Client: The target is a DUF427 domain-containing protein from Streptomycetaceae: MTPHSPGTSTGTGTGTGAHRVEVVPGTQHVTVTIDGRVVAESRRPLLLFETGLPVRYYLPPQDVDLSLFEPTDTHTTCPFKGEAAYWTYRGTEGGGGPRPDVVWAYPDPLDTVAEIKDHLSFYDTVADISVKDTD

The starting antibody Fv, numbered sequentially along each chain, is: VH: QVQLVQSGAEVKKPGASVKVSCRASGYTITDYGTHWVRQAPGQGLEWMGWSLPSIGKTNYTQKFQGRVTLTTDTSINTAYMELSRLRPDDTAVYYCARIKYTEHGTVPDDPWGQGTLVTVSS VL: QSVLTQPPSASGSPGQSVTISCTGTSNNIGRYGGISWYQHHPGKAPKLMIYEVSKRPSGVPDRFSGSKSGNTASLTVSGLQAEDEADYYCNSESKGMKYVFGGGTKLTVL

Here is the predicted structure of the unmutated complex.
């Protein structure tokens, strides 16, 4: 995996280049947990590196338990990735209730990131995303 | 330190055009985009448009269709907003702001220019 | 006329909480998560307080919070301080990567 590091005052070289988005296939073991429940597990994440943002793990839909989620009418448009669609985690009767728009995907991504089509990514402010490198 | 410095105040007659400049320092303007926002006296903020030189695109509200032109001169690190066929209700302070790229979109954020007052009077 | 409707004014005493509403339609707030709030002190540049409904930029205190339900977004300012007296504008993404501001709310700290 080639590191993609935006520049900082203590960083390396010329880390202030054009806004870039790069998708790299990964082999990491990714487990996603919401409110104590495993909602996704994958060993074939796509890693998305975007200038100035944390790395995001995009998981194949087959590795996500979509029955735990409701699609919503929420959309956002990124000039570099396209239009995202969102899902809400339903929650449980005894749990914390629904977690709105915690999952997104790009059903029709821009050509530059075509690989992430229909792959799901999670907000790490709501979901616990455990990432382990394969030894 | 990053900043945006805009051209000075202008007084124009109806039917004229104005071209407001917005010069970046501390960063390369083509690596980011620029939003344009105005505020008429006693009114709120009004989004006018954005330019994204990195992908060669501009956009603006339909209200300004055919009257606004957004350009970038990379040799002097400067964005421009030109508004034609001026009317008295175009009197406003015009701001530029650097685009903050978020995970899912863009927003005008730091830095903002200091504003340029354009007065249109007959 | 603004597509997004805000109350023209709001007020509270120091230490209290105030919520400012921003009502749009299914073509902006109801459909899009690109919703932000700006604080504007006269004579200064606008300052981004909230983006993507509820996220705070670095340096914005956690007493500023945002949410949305249906076609309405809300900004809540808790623990009011004199410096919070300003105009507040909501902003929403709309179709085609366009944006629209609300009409603004003048917040007075009593």

Consultant: Every structure and effect here is computed, not measured, and comes from comparing predicted interfaces.

Client: What does heavy D31M/light Y32Q do? Heavy Asp31 rests against target Gly17, and light Tyr32 against target His75.

Consultant: It is predicted to be harmful, so the starting design remains the reference. The binder shifts, with methionine on target Phe80 and glutamine on Tyr123. These may be poor replacements for the original contacts.

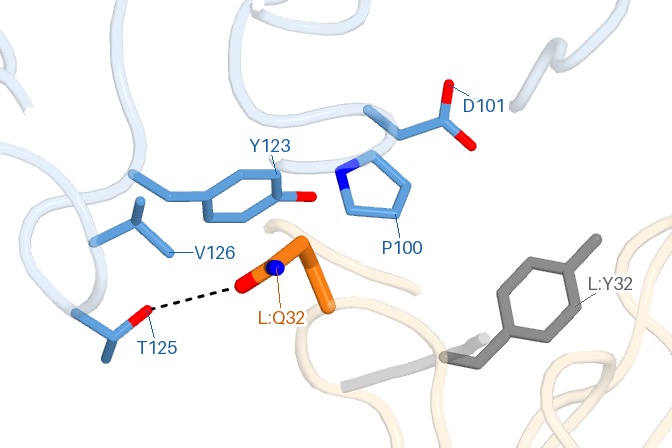
Light Y32Q near target Tyr123, with the old binder overlaid on the new pose, the old side chain gray, the new orange and target residues blue. Only one of the repeated predictions is pictured each time, with dashes for its possible hydrogen bonds; the text follows the consensus of the predictions, so the two can differ.

Client: And light K55R/E93F? Lys55 lies against target Tyr123, while Glu93 hydrogen-bonds to target Thr77, including its backbone.

Consultant: The prediction is very harmful. The pose moves and arginine only grazes Tyr123. Phenylalanine touches Thr77 but has no polar group to bond with it, a likely cost.

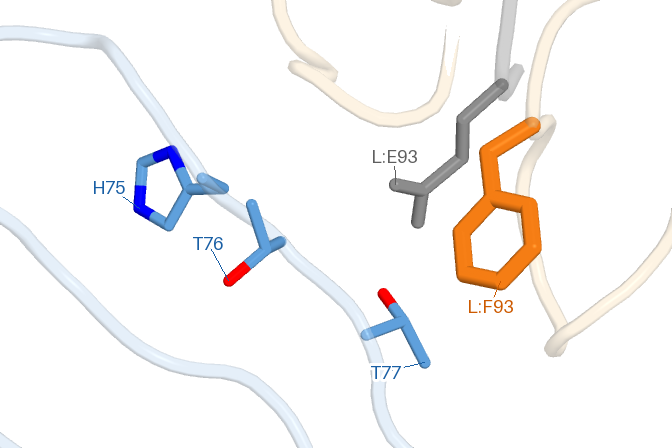
Light E93F beside target His75, Thr76 and Thr77.

Client: What about heavy T106M with light R31T/G33S? Heavy Thr106 contacts target Pro79. Both light residues bond backbone-to-backbone with target His75, and Arg31 forms a salt bridge to target Glu83.

Consultant: This comes out as harmful. The Pro79 contact and backbone bonds survive a shift in pose, but threonine cannot form the salt bridge, which may contribute.

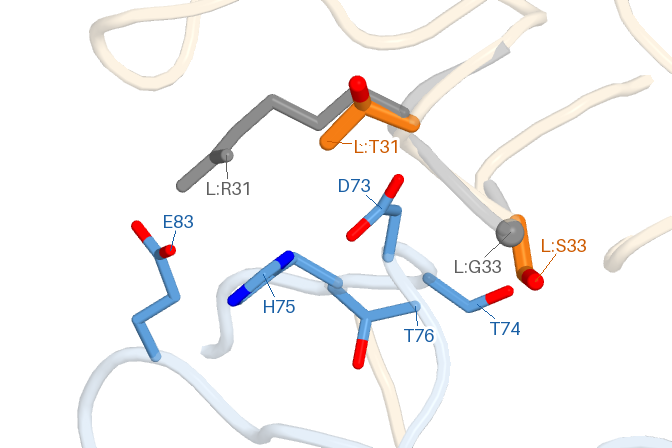
Light R31T/G33S near target His75 and Glu83.

Client: Heavy Leu52 sits against target Pro79. How does L52T fare?

Consultant: On its own, it is predicted to be harmful. Threonine makes no lasting target contact, probably because it is too short to cover the proline's nonpolar ring.

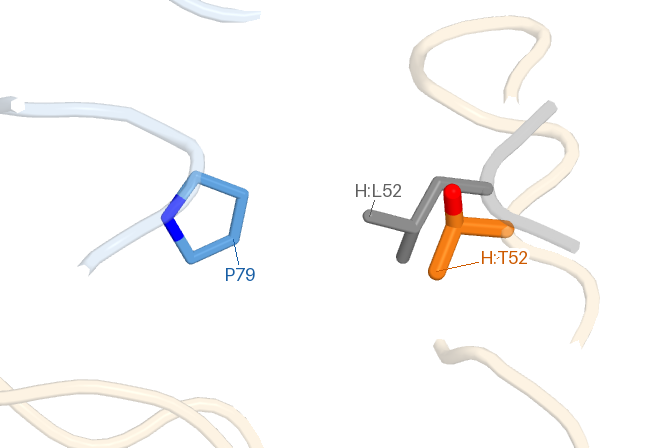
Heavy L52T with target Pro79.

Client: Take heavy Y101R with light G30K/E93L. Heavy Tyr101 contacts target His19 and Phe80, light Gly30 skims target Asp73, and light Glu93 bonds to target Thr77.

Consultant: Together they are predicted to be very harmful. No reliable binding pose emerges, so contacts cannot explain it, though losing both an aromatic ring and a hydrogen-bonding group is a plausible cause.

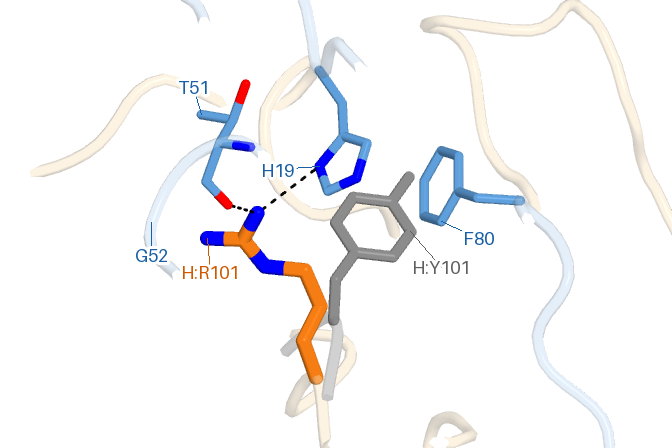
Heavy Y101R with target His19 and Phe80.

Client: How about heavy S54D/G105L with light M97G? Heavy Ser54 brushes target Phe80, heavy Gly105 brushes target Thr77 and Cys78, and light Met97 presses on target Thr77 and Pro79.

Consultant: This variant is predicted to be helpful and becomes the reference. Leucine contacts target Thr76, while aspartate and glycine only skim the target. As the binder shifts, heavy Trp50 meets Pro79, heavy Leu52 meets Phe80, and heavy Lys57 bonds to Pro79's backbone, although heavy His104 stops packing against target Tyr123. A snugger fit around the Pro79 loop may explain the gain, but no swap can be singled out.

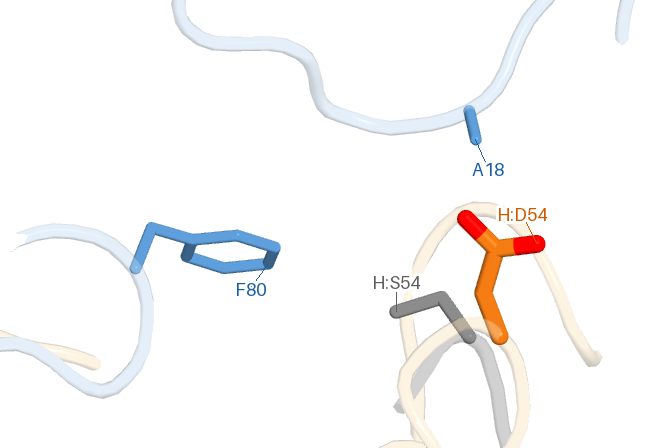
Heavy S54D near target Ala18 and Phe80.

Client: Heavy Thr28 has no stable target contact. Does T28N matter?

Consultant: It looks harmless but neutral, and is not kept. Asparagine finds no steady partner either, which probably explains it.

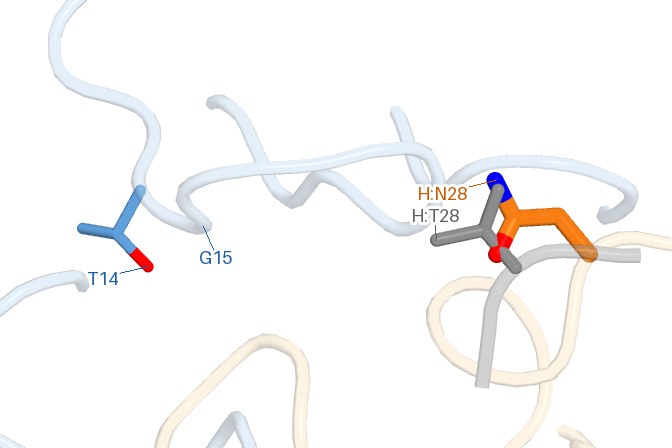
Heavy T28N with target Thr14 and Gly15.

Client: Consider heavy D54V/E103Y/H104M. Asp54 grazes target Ala18. Glu103 contacts target Trp104 and forms a salt bridge with Arg56. His104 nestles among target Thr76 and aromatic residues, hydrogen-bonding to Tyr86, Tyr106 and Tyr123.

Consultant: The predicted effect is very harmful. All three replacements find packing in a shifted pose, but the salt bridge, the tyrosine bonds and heavy Lys57's bond disappear. Nonpolar contact apparently cannot replace that polar network.

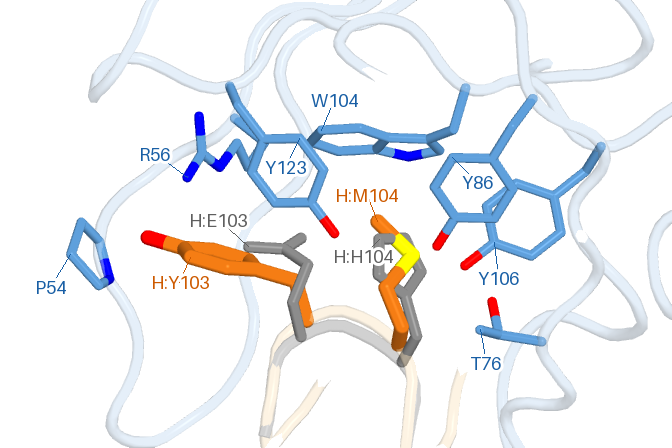
Heavy E103Y/H104M among target Arg56, Tyr86, Trp104, Tyr106 and Tyr123.

Client: And heavy D54M/light E93M? The aspartate is marginal to the interface, while the glutamate touches target Thr76 and bonds to Thr77.

Consultant: That pair is predicted to be harmful. Heavy Met54 reaches target Pro79 and light Met93 touches Thr76, without the Thr77 bonds. The binder also slides, pulling heavy Trp50, Leu52 and Ile55 off target Pro79 and Phe80. Either loss could matter.

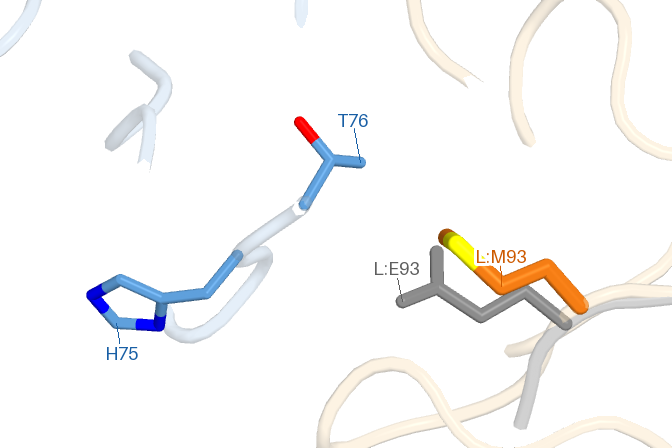
Light E93M near target His75 and Thr76, with the old binder overlaid on the new pose.

Client: What of heavy Y101N/H104Q with light E93N? The old residues engage target His19 and Phe80, the target tyrosines, and target Thr77, respectively.

Consultant: Very harmful, by the prediction. Each amide still makes hydrogen bonds, but heavy 101 loses Phe80, heavy 104 loses Tyr86, and light 93 keeps only the bond to Thr77's backbone. The two rings probably supply a fit that small amides cannot.

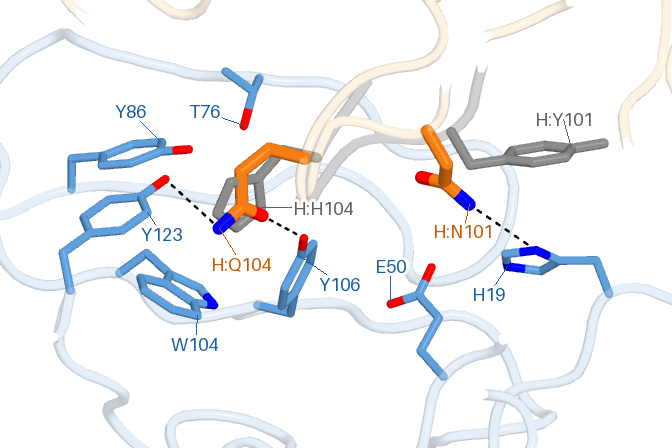
Heavy Y101N/H104Q near target His19, Tyr86, Trp104 and Tyr106.

Client: What happens with light E93Q/K95R? Glu93 holds target Thr77 and touches Thr76; Lys95 has no steady partner.

Consultant: The pair is predicted to be helpful, making it the new reference. Glutamine keeps the packing and backbone bond at Thr77, arginine stays unengaged, and light Lys55 regains target Tyr123. A neutral amide of glutamate's length may suit this uncharged spot, though the swaps are not separated.

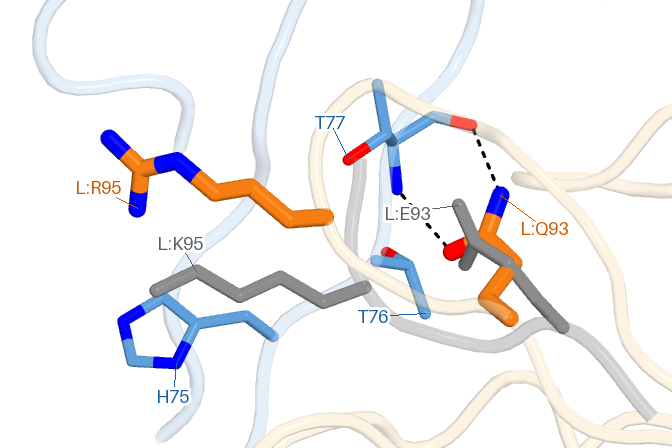
Light E93Q/K95R, with target His75, Thr76 and Thr77.

Client: Light Tyr32 leans on target His75. What about Y32F?

Consultant: It is predicted to be harmless, with no real change, so tyrosine stays. Phenylalanine makes the same contact, suggesting the hydroxyl is dispensable.

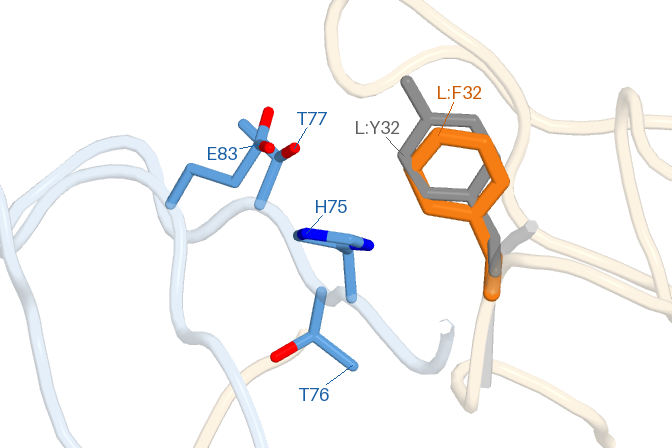
Light Y32F near target His75 and Glu83.

Client: Suppose light Y32F comes with heavy D54E/L105N. Besides the tyrosine's His75 contact, heavy Asp54 skims target Ala18 and His19, and heavy Leu105 covers target Thr76.

Consultant: This combination is predicted to be very harmful. Glutamate and asparagine make only glancing contacts, and the hold on target Pro79 and Phe80 by heavy Trp50, Leu52 and Lys57 loosens. Since Y32F alone is neutral, the heavy swaps are the likely cause.

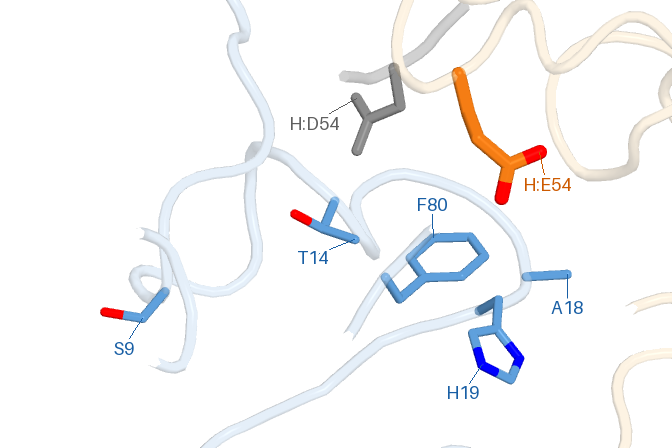
Heavy D54E near target Ala18, His19 and Phe80.

Client: Light Gly33 bonds through its backbone to target His75. What does G33A do?

Consultant: The added methyl is predicted to be harmful. The bond persists, so the contacts offer no explanation. Perhaps the loop needs glycine's small size or backbone freedom.

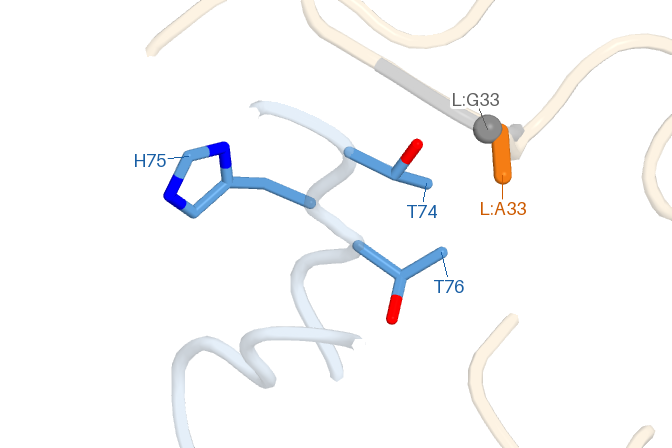
Light G33A beside target Thr74, His75 and Thr76.

Client: Light Ser54 makes no lasting target contact. How does S54R do?

Consultant: It is predicted to be helpful and joins the reference. Arginine's long side chain reaches target Pro100, apparently outweighing the loss of heavy His104's bond to target Tyr123.

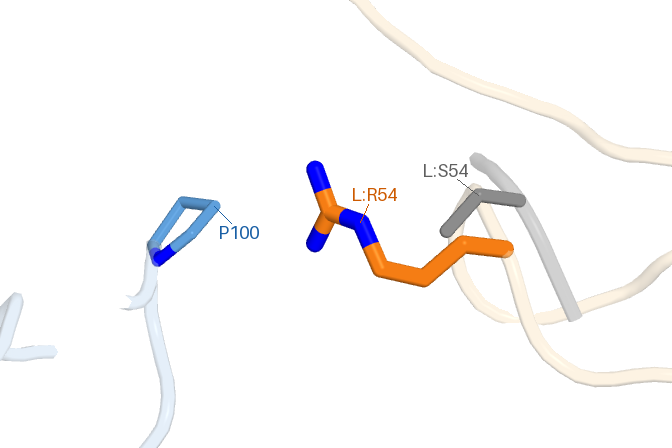
Light S54R with target Pro100.

Client: And heavy L52F/light G97D? The leucine spans target Pro79 and Phe80, while the glycine just brushes target Thr77.

Consultant: The prediction is very harmful. Phenylalanine keeps only Phe80, and aspartate presses on Thr77. Heavy Tyr101 gains contacts, but heavy Glu103 loses packing on target Arg56 and Trp104, and heavy His104 on Tyr106. The added bulk may unsettle the neighbouring heavy-chain loop.

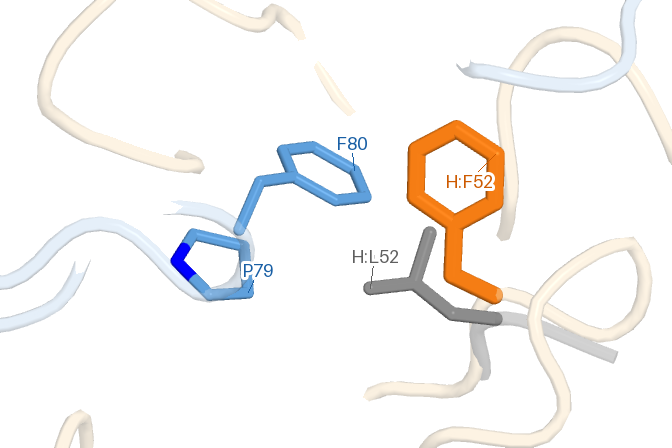
Heavy L52F beside target Pro79 and Phe80.

Client: What about heavy Y101L/light Q93Y? The tyrosine lies against target His19 and Phe80, and the glutamine bonds to target Thr77's backbone.

Consultant: These are predicted to be very harmful, leaving no dependable pose to interpret. As with the earlier ring at light 93 and replacements of heavy Tyr101, other swaps prevent assigning the blame.

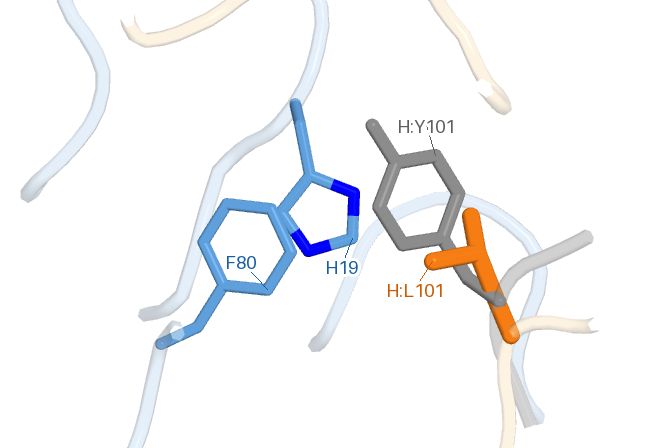
Heavy Y101L with target His19 and Phe80.

Client: Which design is best overall?

Consultant: The one carrying heavy S54D/G105L and light S54R/E93Q/K95R/M97G. It is predicted to be far better than the start, with a confidently modelled interface: VH: QVQLVQSGAEVKKPGASVKVSCRASGYTITDYGTHWVRQAPGQGLEWMGWSLPDIGKTNYTQKFQGRVTLTTDTSINTAYMELSRLRPDDTAVYYCARIKYTEHLTVPDDPWGQGTLVTVSS VL: QSVLTQPPSASGSPGQSVTISCTGTSNNIGRYGGISWYQHHPGKAPKLMIYEVRKRPSGVPDRFSGSKSGNTASLTVSGLQAEDEADYYCNSQSRGGKYVFGGGTKLTVL

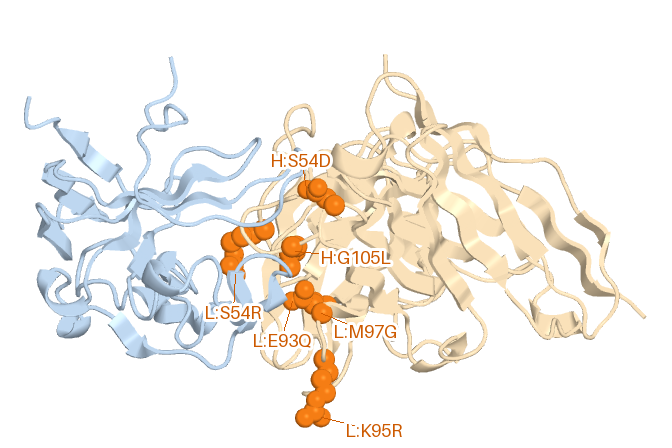
The final complex, with the target pale blue, the binder pale orange and the changed side chains as orange spheres.

Client: So what does this target want from a binder?

Consultant: The predictions favor a close fit along target His75 to Phe80. Light Arg31 and Gly33 bond to His75's backbone, with Arg31 also pairing with target Glu83, and an aromatic ring at light 32 rests on His75. Heavy Leu105 covers Thr76, and light Gln93 bonds to Thr77's backbone, with glycine nearby at light 97. Heavy Trp50, Leu52, Ile55 and Tyr101 give Pro79 and Phe80 nonpolar cover, supported by heavy Lys57's hydrogen bond.

Beyond that stretch, they favor heavy Glu103 against target Arg56, heavy His104 bonding to target Tyr86 and Tyr106, heavy Asp54 by target Gly17, and light Arg54 reaching target Pro100.

Single swaps argue against threonine at heavy 52 and even alanine at light 33. Combined swaps suggest, less certainly, avoiding nonpolar or aromatic residues at light 93, added bulk at heavy 52 or light 97, and any replacement of heavy Tyr101, Glu103 or His104.